# Matching Charge and Filling Grooves: A Minibinder on the Helical Face of an ATP-Binding Protein

The target, an ATP-binding protein, poses a mixed chemical problem. The site combines acidic side chains, an exposed arginine pair, and a scatter of aromatic and aliphatic surfaces, spread over helices and the loops between them. A binder has to answer the charges with opposite charges and still cover the greasy patches closely. The incumbent here is a 65-residue minibinder, altered one step at a time, with each step built on the best design so far. Every structure and every effect described below is computed; none has been measured in the laboratory.

Target sequence: MIIWLNGTHGAGKTTTARLLQERIPDSRVLDAEKVGEVLMDIRPPLPQLDDFQHWTPWRPLVVETARRVLDYAGGTLVMPMTVLVEAYWREISGGLAGHGIPIRHFVLHADTATLRDRIQNDQDLGPSAFRFSRVEPYAEAARTWLHAEAEVVDTSRITPAEAADRIAGAVLAGAPGA

Starting binder sequence: VIYRDESKMSVSERFLYRQFLRFVEAVENGEVENKTETAETFLKIYKAGGDNSEEVQILRRIIAQ

The two are predicted to dock like this:
């Protein structure tokens, strides 16, 4: 099965994914940004302006990578990846469903003020124009489709470890045929 | 030419930055036919970090040409 962790910068996806993997038996983390990095490193460069998600190969390759790993190893993939374009989510989730792969989709939520504050004060990576630029697209996706699509985990008053505990609890308690 | 520390960037952020640098170089070399539309796309992103960055200033100069 796949546990997809959605959210934007400041939401704690990477830390929560690592902690969640420690809590789910027979699980692995698959970072879909690494598929983007493979495409990004093709020489001469592929045509694209601002986001590797807009490359038409990225979405099918994420599906194929996840499918092949699950076919080979079984178990559970924890996939921390921001997907804010509804059509792209429907393409990825539809591709996985077409192979009979169960998906649990969680979004690590915070309001825009909280996200901006976390980005401003992040001592590891620091603030950047790119990270700030993702806050409003996240808020729009949350308002229009993502919170109806995903199971929402409000991170405003909990740690990444507490978020991982809640997600693990929901997945292990609710897993049909687990 | 501006310099940012790519080791402080996520994969997605590094992708944007490298595409920005490539675009600026192509404009400087006269290799871009519709530079205004592309520059406006980058500007929408980079101005989220404030109006005074080197990236924003470069992009506004390109648009003004």
């Amino acid at each position: 099965m796949i546990i997809w962790l959605n959210g934007t910068h400041g939401a704690g996806k990477t830390t929560t994914a690592r902690l969640l993997q420690e809590r789910i038996p027979d699980s692995r983390v698959l970072d879909a940004e690494k598929v983007g990095e493979v495409l990004m490193d093709i020489r001469p460069p592929l045509p694209q302006l601002d986001d590797f998600q807009h490359w038409t190969p990225w979405r099918p390759l994420v599906v194929e990578t996840a499918r092949r790993v699950l076919d080979y190893a079984g178990g559970t993939l924890v996939m921390p990846m921001t997907v804010l374009v509804e059509a792209y989510w429907r393409e990825i989730s539809g591709g996985l469903a077409g192979h009979g792969i169960p998906i649990r989709h969680f979004v690590l939520h915070a309001d825009t003020a909280t996200l901006r504050d976390r980005i401003q004060n992040d001592q590891d990576l620091g603030p950047s124009a790119f990270r700030f630029s993702r806050v409003e697209p996240y808020a729009e996706a949350a308002r229009t489709w993502l919170h109806a699509e995903a199971e929402v985990v409000d991170t405003s008053r909990i740690t990444p470890a507490e978020a991982a505990d809640r997600i693990a609890g929901a997945v292990l308690a609710g897993a049909p045929g687990a | 030419v501006i310099y940012r520390d790519e080791s402080k960037m996520s994969v997605s952020e590094r992708f944007l930055y490298r595409q920005f640098l490539r675009f600026v170089e192509a404009v400087e070399n006269g290799e871009v036919e519709n530079k205004t539309e592309t520059a406006e796309t980058f500007l929408k992103i980079y101005k989220a970090g404030g109006d005074n960055s080197e990236e924003v200033q470069i992009l506004r100069r390109i648009i003004a040409q």

In the starting model, the binder's first helix does most of the work. Its Val11 lies against target Glu33 and Glu37, Ser12 hydrogen-bonds to Glu33, and Glu13 pairs with target Arg131. Arg14 and Arg18 form salt bridges with target Glu37 and Asp41. Phe15 sits among Met40, Phe52 and Trp55 of the target, while Leu16 touches Phe130 and Asp50. Lys8, in the loop before this helix, adds a backbone hydrogen bond to Arg131. The second helix contributes Ile45, against target Asp50, and Ala48, against Phe132 and Ser133.

## 1. L16F and Y46F

The first step combines the mutations L16F, in helix 1, and Y46F, in helix 2. Together they are predicted to be neutral, and the incumbent stays. Leu16 touches target Asp50 and Phe130; Phe16 keeps Phe130 but loses Asp50. Residue 46 grazes Ala129 before and after. A plausible reading is that one greasy side chain replaces another against Phe130, so little changes overall.

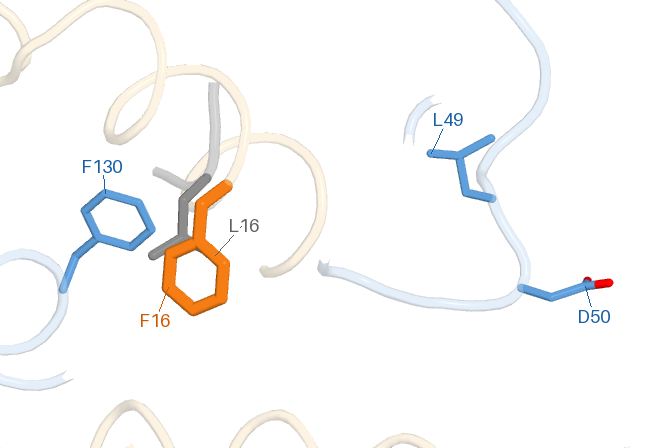
Close-up of L16F near target Leu49, Asp50 and Phe130, with the old side chain in gray, the new one in orange and the target's residues in blue. Throughout, dashed lines are the polar contacts of just the one model drawn; some don't hold up in repeat predictions, and the text doesn't count them.

## 2. K8P, V11Y, F15Y and L16P

This step makes four mutations: K8P in the loop, and V11Y, F15Y and L16P in helix 1. The set is predicted to weaken binding severely and is not carried forward. In the incumbent, Lys8 supplies the backbone hydrogen bond to target Arg131, Val11 lies on Glu33 and Glu37, and Phe15 and Leu16 cover greasy surface. The variant has no reliably modelled placement, so its own contacts cannot be read. Proline tends to disrupt a helix, which makes L16P a likely contributor, but the four effects are not separated.

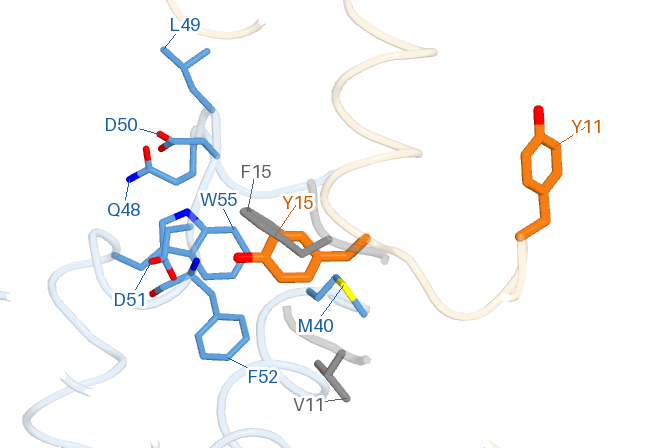
Close-up of F15Y and V11Y, the variant laid onto the earlier design's pose, with target Met40, Gln48, Leu49, Asp50, Asp51, Phe52 and Trp55.

## 3. R22F, T38K, Y46H and A48M

Here R22F, at the far end of helix 1, joins T38K, Y46H and A48M in helix 2. The combination is predicted to be strongly deleterious, so the incumbent is kept. Arg22 rests on target Pro45, Thr38 and Tyr46 make only marginal contact with Leu49 and Ala129, and Ala48 sits against Phe132 and Ser133. None of the replacements can be placed with confidence. Methionine is much bulkier than alanine and may not fit where Ala48 lies, though the model cannot say which mutation does the damage.

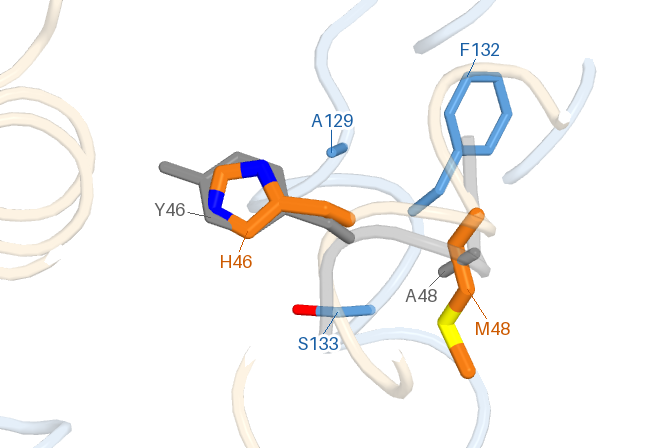
Close-up of A48M and Y46H beside target Ala129, Phe132 and Ser133.

## 4. S12K, E13T, Q19D and Y46G

Three mutations in helix 1, S12K, E13T and Q19D, are combined with Y46G in helix 2. This step is predicted to diminish binding by a large margin, and it is dropped. Ser12 hydrogen-bonds to target Glu33 through both backbone and side chain. Glu13 reaches Ser128 and forms a salt bridge with Arg131, and Gln19 covers Gln48 and Leu49. The variant's pose is too uncertain to show what replaces them. Threonine carries no charge to offer Arg131, which may be part of the cost, but the contributions remain entangled.

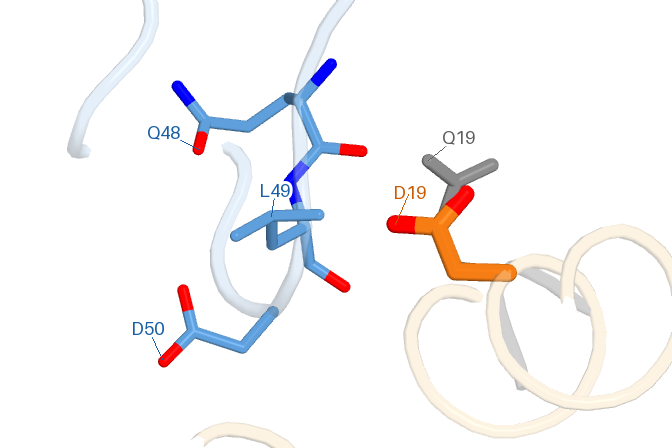
Close-up of Q19D, the variant laid onto the earlier design's pose, with target Gln48, Leu49 and Asp50.

## 5. V11I

The single mutation V11I, near the start of helix 1, is predicted to be harmless, neither helping nor hurting noticeably. The incumbent therefore keeps its valine. Val11 lies against target Glu33 and Glu37; Ile11 holds both and also reaches Lys34. The slightly larger side chain probably gains that extra contact through size alone, and the gain appears too small to matter here.

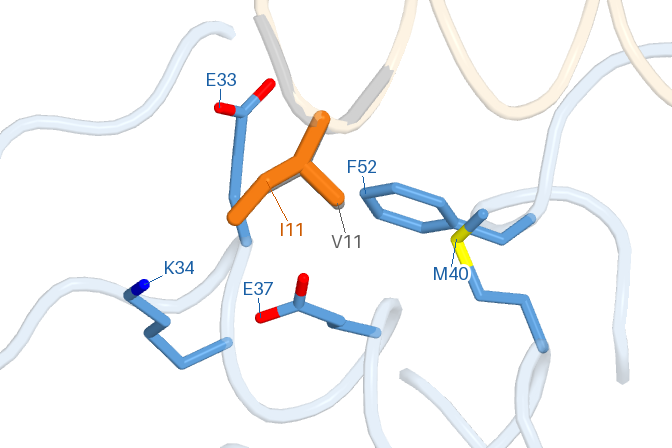
Close-up of V11I beside target Glu33, Lys34, Glu37, Met40 and Phe52.

## 6. E13K, F15W, Q19H and I45V

This step brings together E13K, F15W and Q19H in helix 1 and I45V in helix 2. It is predicted to be very harmful, and the incumbent stands. Before the change, Glu13 pairs with target Arg131, Phe15 nestles among Met40, Phe52 and Trp55, Gln19 lies on Gln48 and Leu49, and Ile45 touches Asp50. Afterward the model commits to no pose. E13K sets a positive charge where the target already presents Arg131, so repulsion is a reasonable suspicion, but not one this combination can prove.

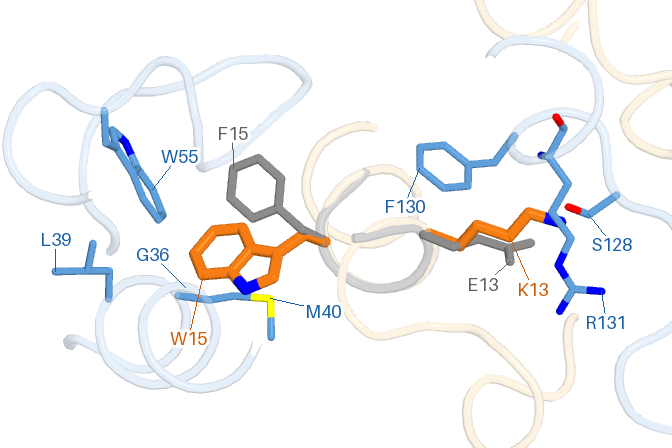
Close-up of F15W and E13K, the variant laid onto the earlier design's pose, with target Gly36, Leu39, Met40, Trp55, Ser128, Phe130 and Arg131.

## 7. E13Q and L16M

Two mutations in helix 1, E13Q and L16M, are predicted to weaken binding, plainly though not drastically. Neither is retained. This time the pose can be read. Gln13 still covers target Phe130 but loses the hydrogen bond to Ser128 and the salt bridge with Arg131. Met16 keeps Phe130 and gives up Asp50. Elsewhere, the backbone hydrogen bond from Lys8 to Arg131 disappears, while Gln19 gains one to Gln48. Glutamine resembles glutamate in size but has no charge, so the lost pairing with Arg131 is a likely factor, with L16M's share unknown.

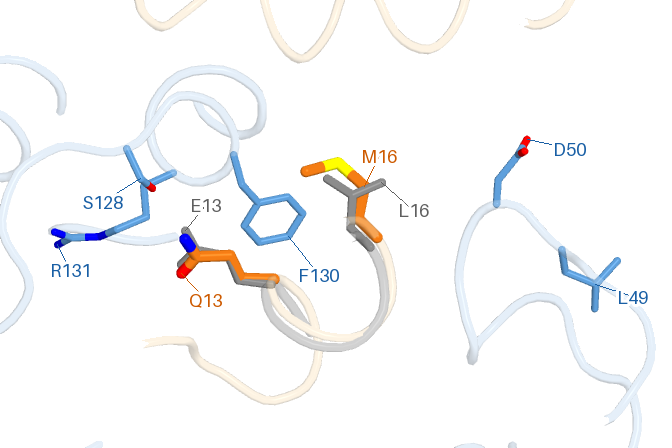
Close-up of E13Q and L16M beside target Leu49, Asp50, Ser128, Phe130 and Arg131.

## 8. L16V

L16V, tested alone in helix 1, is predicted to strengthen binding, and the valine design becomes the new incumbent. Val16 still touches target Phe130 but no longer Asp50, and Phe15 also leaves Asp50. In exchange, helix 2 engages more: Thr41 and Ile45 now meet Phe52, and Ile45 meets Phe130. Perhaps the smaller side chain lets the second helix settle closer to these aromatic rings.

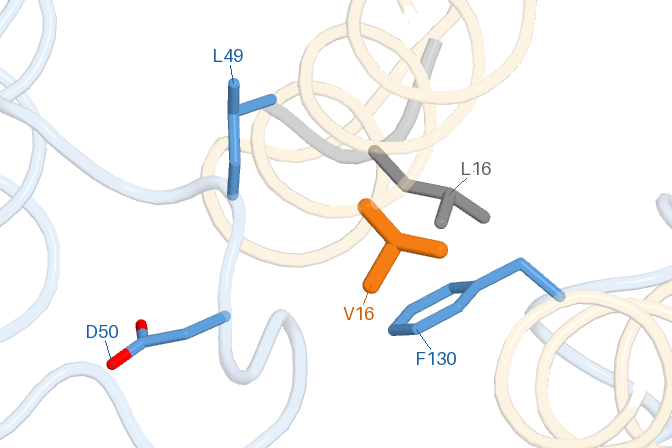
Close-up of L16V beside target Leu49, Asp50 and Phe130.

## 9. S12G, R18E, T41S and F42I

Starting from the Val16 design, this step joins S12G and R18E in helix 1 with T41S and F42I in helix 2. The group is predicted to be deleterious, to a clear but not extreme degree, and is discarded. Gly12 loses the hydrogen bonds to target Glu33 and only brushes Phe130. Glu18 gives up the salt bridge with Asp41. Ser41 and Ile42 hold no steady contact, whereas Thr41 and Phe42 met Phe52, and Ile45 loses that ring too. R18E places a negative charge near Asp41, a probable penalty among several possible ones.

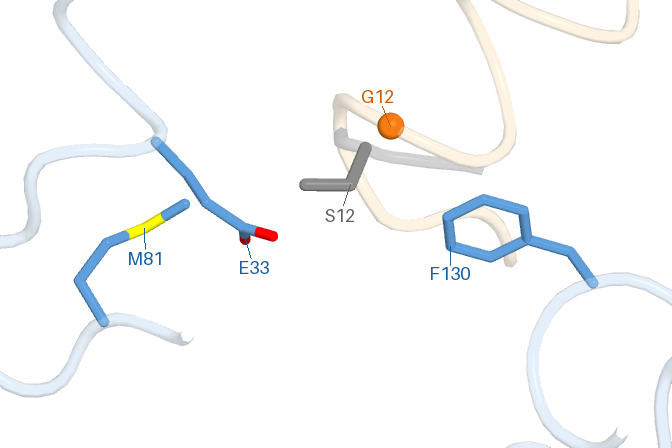
Close-up of S12G beside target Glu33, Met81 and Phe130.

## 10. R14Y and F42L

R14Y in helix 1 and F42L in helix 2 are together predicted to diminish binding greatly, so the incumbent is unchanged. Arg14 forms a salt bridge with target Glu37 and lies along Met40, and Phe42 covers Phe52. The variant yields no dependable pose. Tyrosine cannot replace arginine's positive charge opposite Glu37, which may explain some of the loss, but F42L is not tested apart from it.

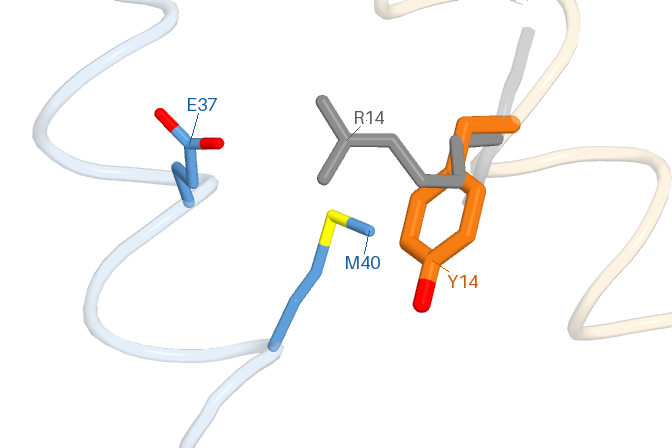
Close-up of R14Y, the variant laid onto the earlier design's pose, with target Glu37 and Met40.

## 11. R18K and A26T

The pair R18K and A26T, both in helix 1, is predicted to be neutral, and the incumbent is retained. Arg18 bridges to target Asp41 and rests on Met40, despite lying near the like-charged Arg43. Lys18 only skims Met40, and the modelled salt bridge is gone. Residue 26 goes from a marginal touch on Leu49 to none, while Thr41 and Ile45 lose Phe52. Lysine keeps the positive charge near Asp41, which may be why these losses cost so little.

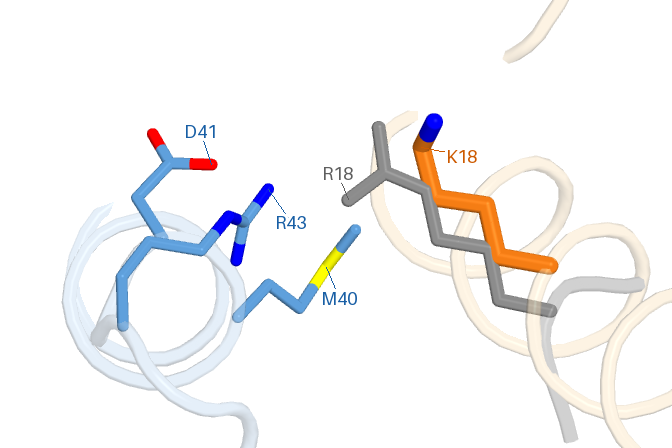
Close-up of R18K beside target Met40, Asp41 and Arg43.

## 12. R14Y, F15H, R22E and A48V

This step returns to R14Y and adds F15H and R22E in helix 1 and A48V in helix 2. Its predicted effect is severely harmful, and nothing is carried forward. In the incumbent, Arg14 pairs with target Glu37, Phe15 covers Met40, Phe52 and Trp55, the Arg22 side chain hydrogen-bonds to the backbone of Leu46, and Ala48 sits on Phe132 and Ser133. No trustworthy arrangement emerges for the variant. Histidine is more polar than phenylalanine and so less suited to that greasy pocket, a likely but unisolated cause.

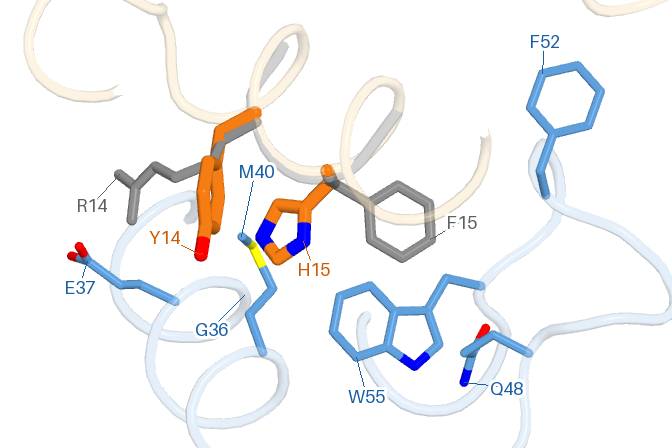
Close-up of F15H and R14Y, the variant laid onto the earlier design's pose, with target Gly36, Glu37, Met40, Gln48, Phe52 and Trp55.

## 13. S10G, V11I, T41R and I58A

Four mutations arrive together: S10G in the loop, V11I in helix 1, T41R in helix 2 and I58A in helix 3. As a set they are predicted to be beneficial, and all four enter the new incumbent. Gly10 gives up Ser10's faint touches, Ile11 adds target Lys34 to Glu33 and Glu37, and residue 58 meets no target residue either way. Arg41 trades Phe52 for a salt bridge with Asp50. Arg14 and Arg18 leave Met40, and Ile45 leaves Phe52. The new pairing of opposite charges may help, but no single mutation can claim the gain.

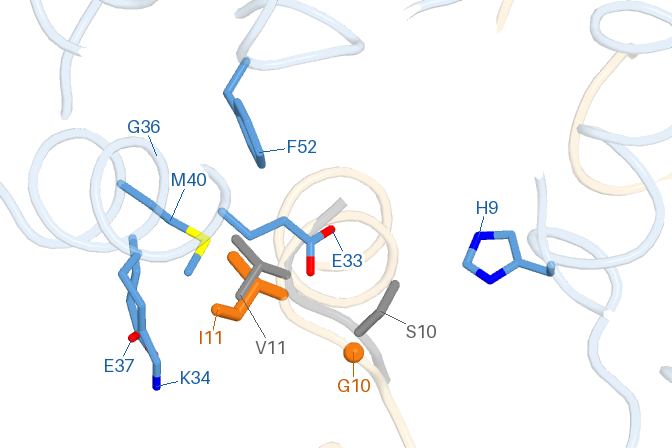
Close-up of V11I and S10G beside target His9, Glu33, Lys34, Gly36, Glu37, Met40 and Phe52.

## 14. E13L

E13L, a lone mutation in helix 1, is predicted to be strongly deleterious, and glutamate is restored. Glu13 hydrogen-bonds to target Ser128 and lies on Phe130; Leu13 keeps only Phe130. The salt bridge between Arg41 and Asp50 also vanishes. Leucine can offer neither charge nor hydrogen bond here, so the polar role of residue 13 appears to matter more than its greasy contact.

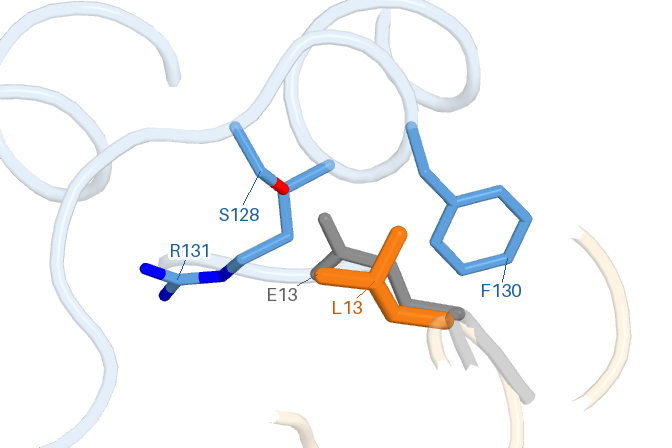
Close-up of E13L beside target Ser128, Phe130 and Arg131.

## 15. Y3K and V24L

Y3K, in the loop near the start of the chain, and V24L, in helix 1, are together predicted to boost binding, and both are kept. Neither residue has steady contact with the target before or after, and the salt bridge from Arg41 to Asp50 is lost. The contacts therefore do not explain the improvement. An effect on the binder's own fold is possible, but nothing here shows it.

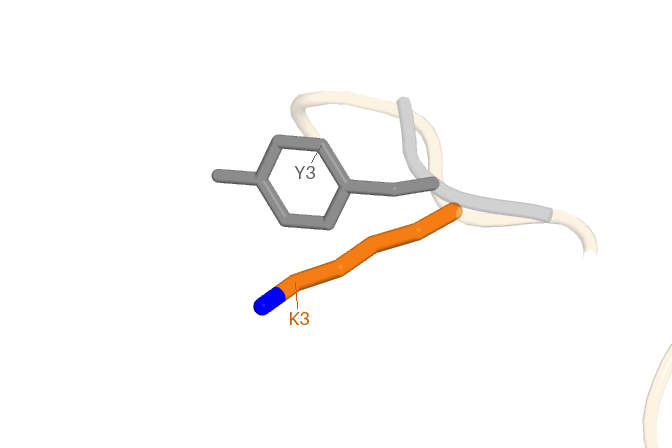
Close-up of Y3K, with no target residue close enough to be drawn.

## The final design

The last incumbent is the best design overall, and it is predicted to bind far more strongly than the starting one. It carries Y3K, S10G, V11I, L16V, V24L, T41R and I58A.

Final binder sequence: VIKRDESKMGISERFVYRQFLRFLEAVENGEVENKTETAERFLKIYKAGGDNSEEVQALRRIIAQ

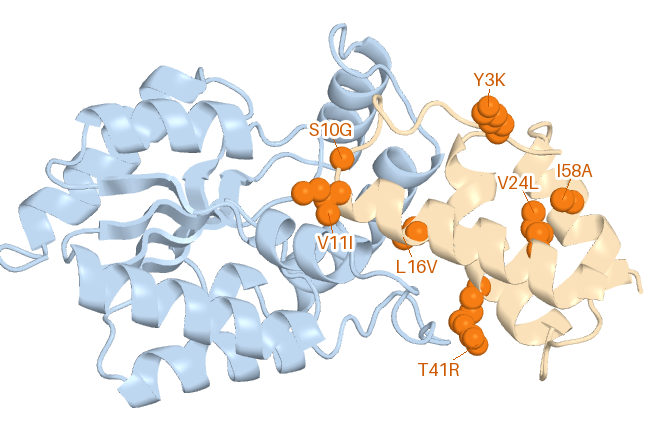
The whole final complex, with the target in pale blue, the binder in pale orange and the side chains that differ from the start as orange spheres.

## What this target wants from a binder

The predictions favor a first helix whose charges mirror the target's. Position 13 gives the clearest lesson: glutamate suits Ser128 and Arg131, leucine alone is costly, and the sets containing glutamine, threonine or lysine all fare worse. Positive residues are favored at 14, facing Glu37, and at 18, near Asp41, where lysine is tolerated. A small polar serine at 12 serves Glu33, although its replacements were only tried in company.

Between these charges, the predictions favor compact, greasy side chains. Valine at 16 is the best supported, and isoleucine at 11 is at least harmless. Phenylalanine at 15 covers Met40 and Trp55, and every set that replaces it does badly, without proving that it alone is responsible. On helix 2, the same caution applies to keeping Phe42 against Phe52 and a small alanine at 48 beside Phe132 and Ser133.

What the predictions advise against is removing or reversing the charge at 13, and, more tentatively, putting proline inside helix 1 or a negative charge at 18. The Arg41 salt bridge to Asp50 looks optional, since it is absent from the final model. Finally, the gain from Y3K and V24L is a reminder that residues away from the interface can matter for reasons the contacts do not reveal.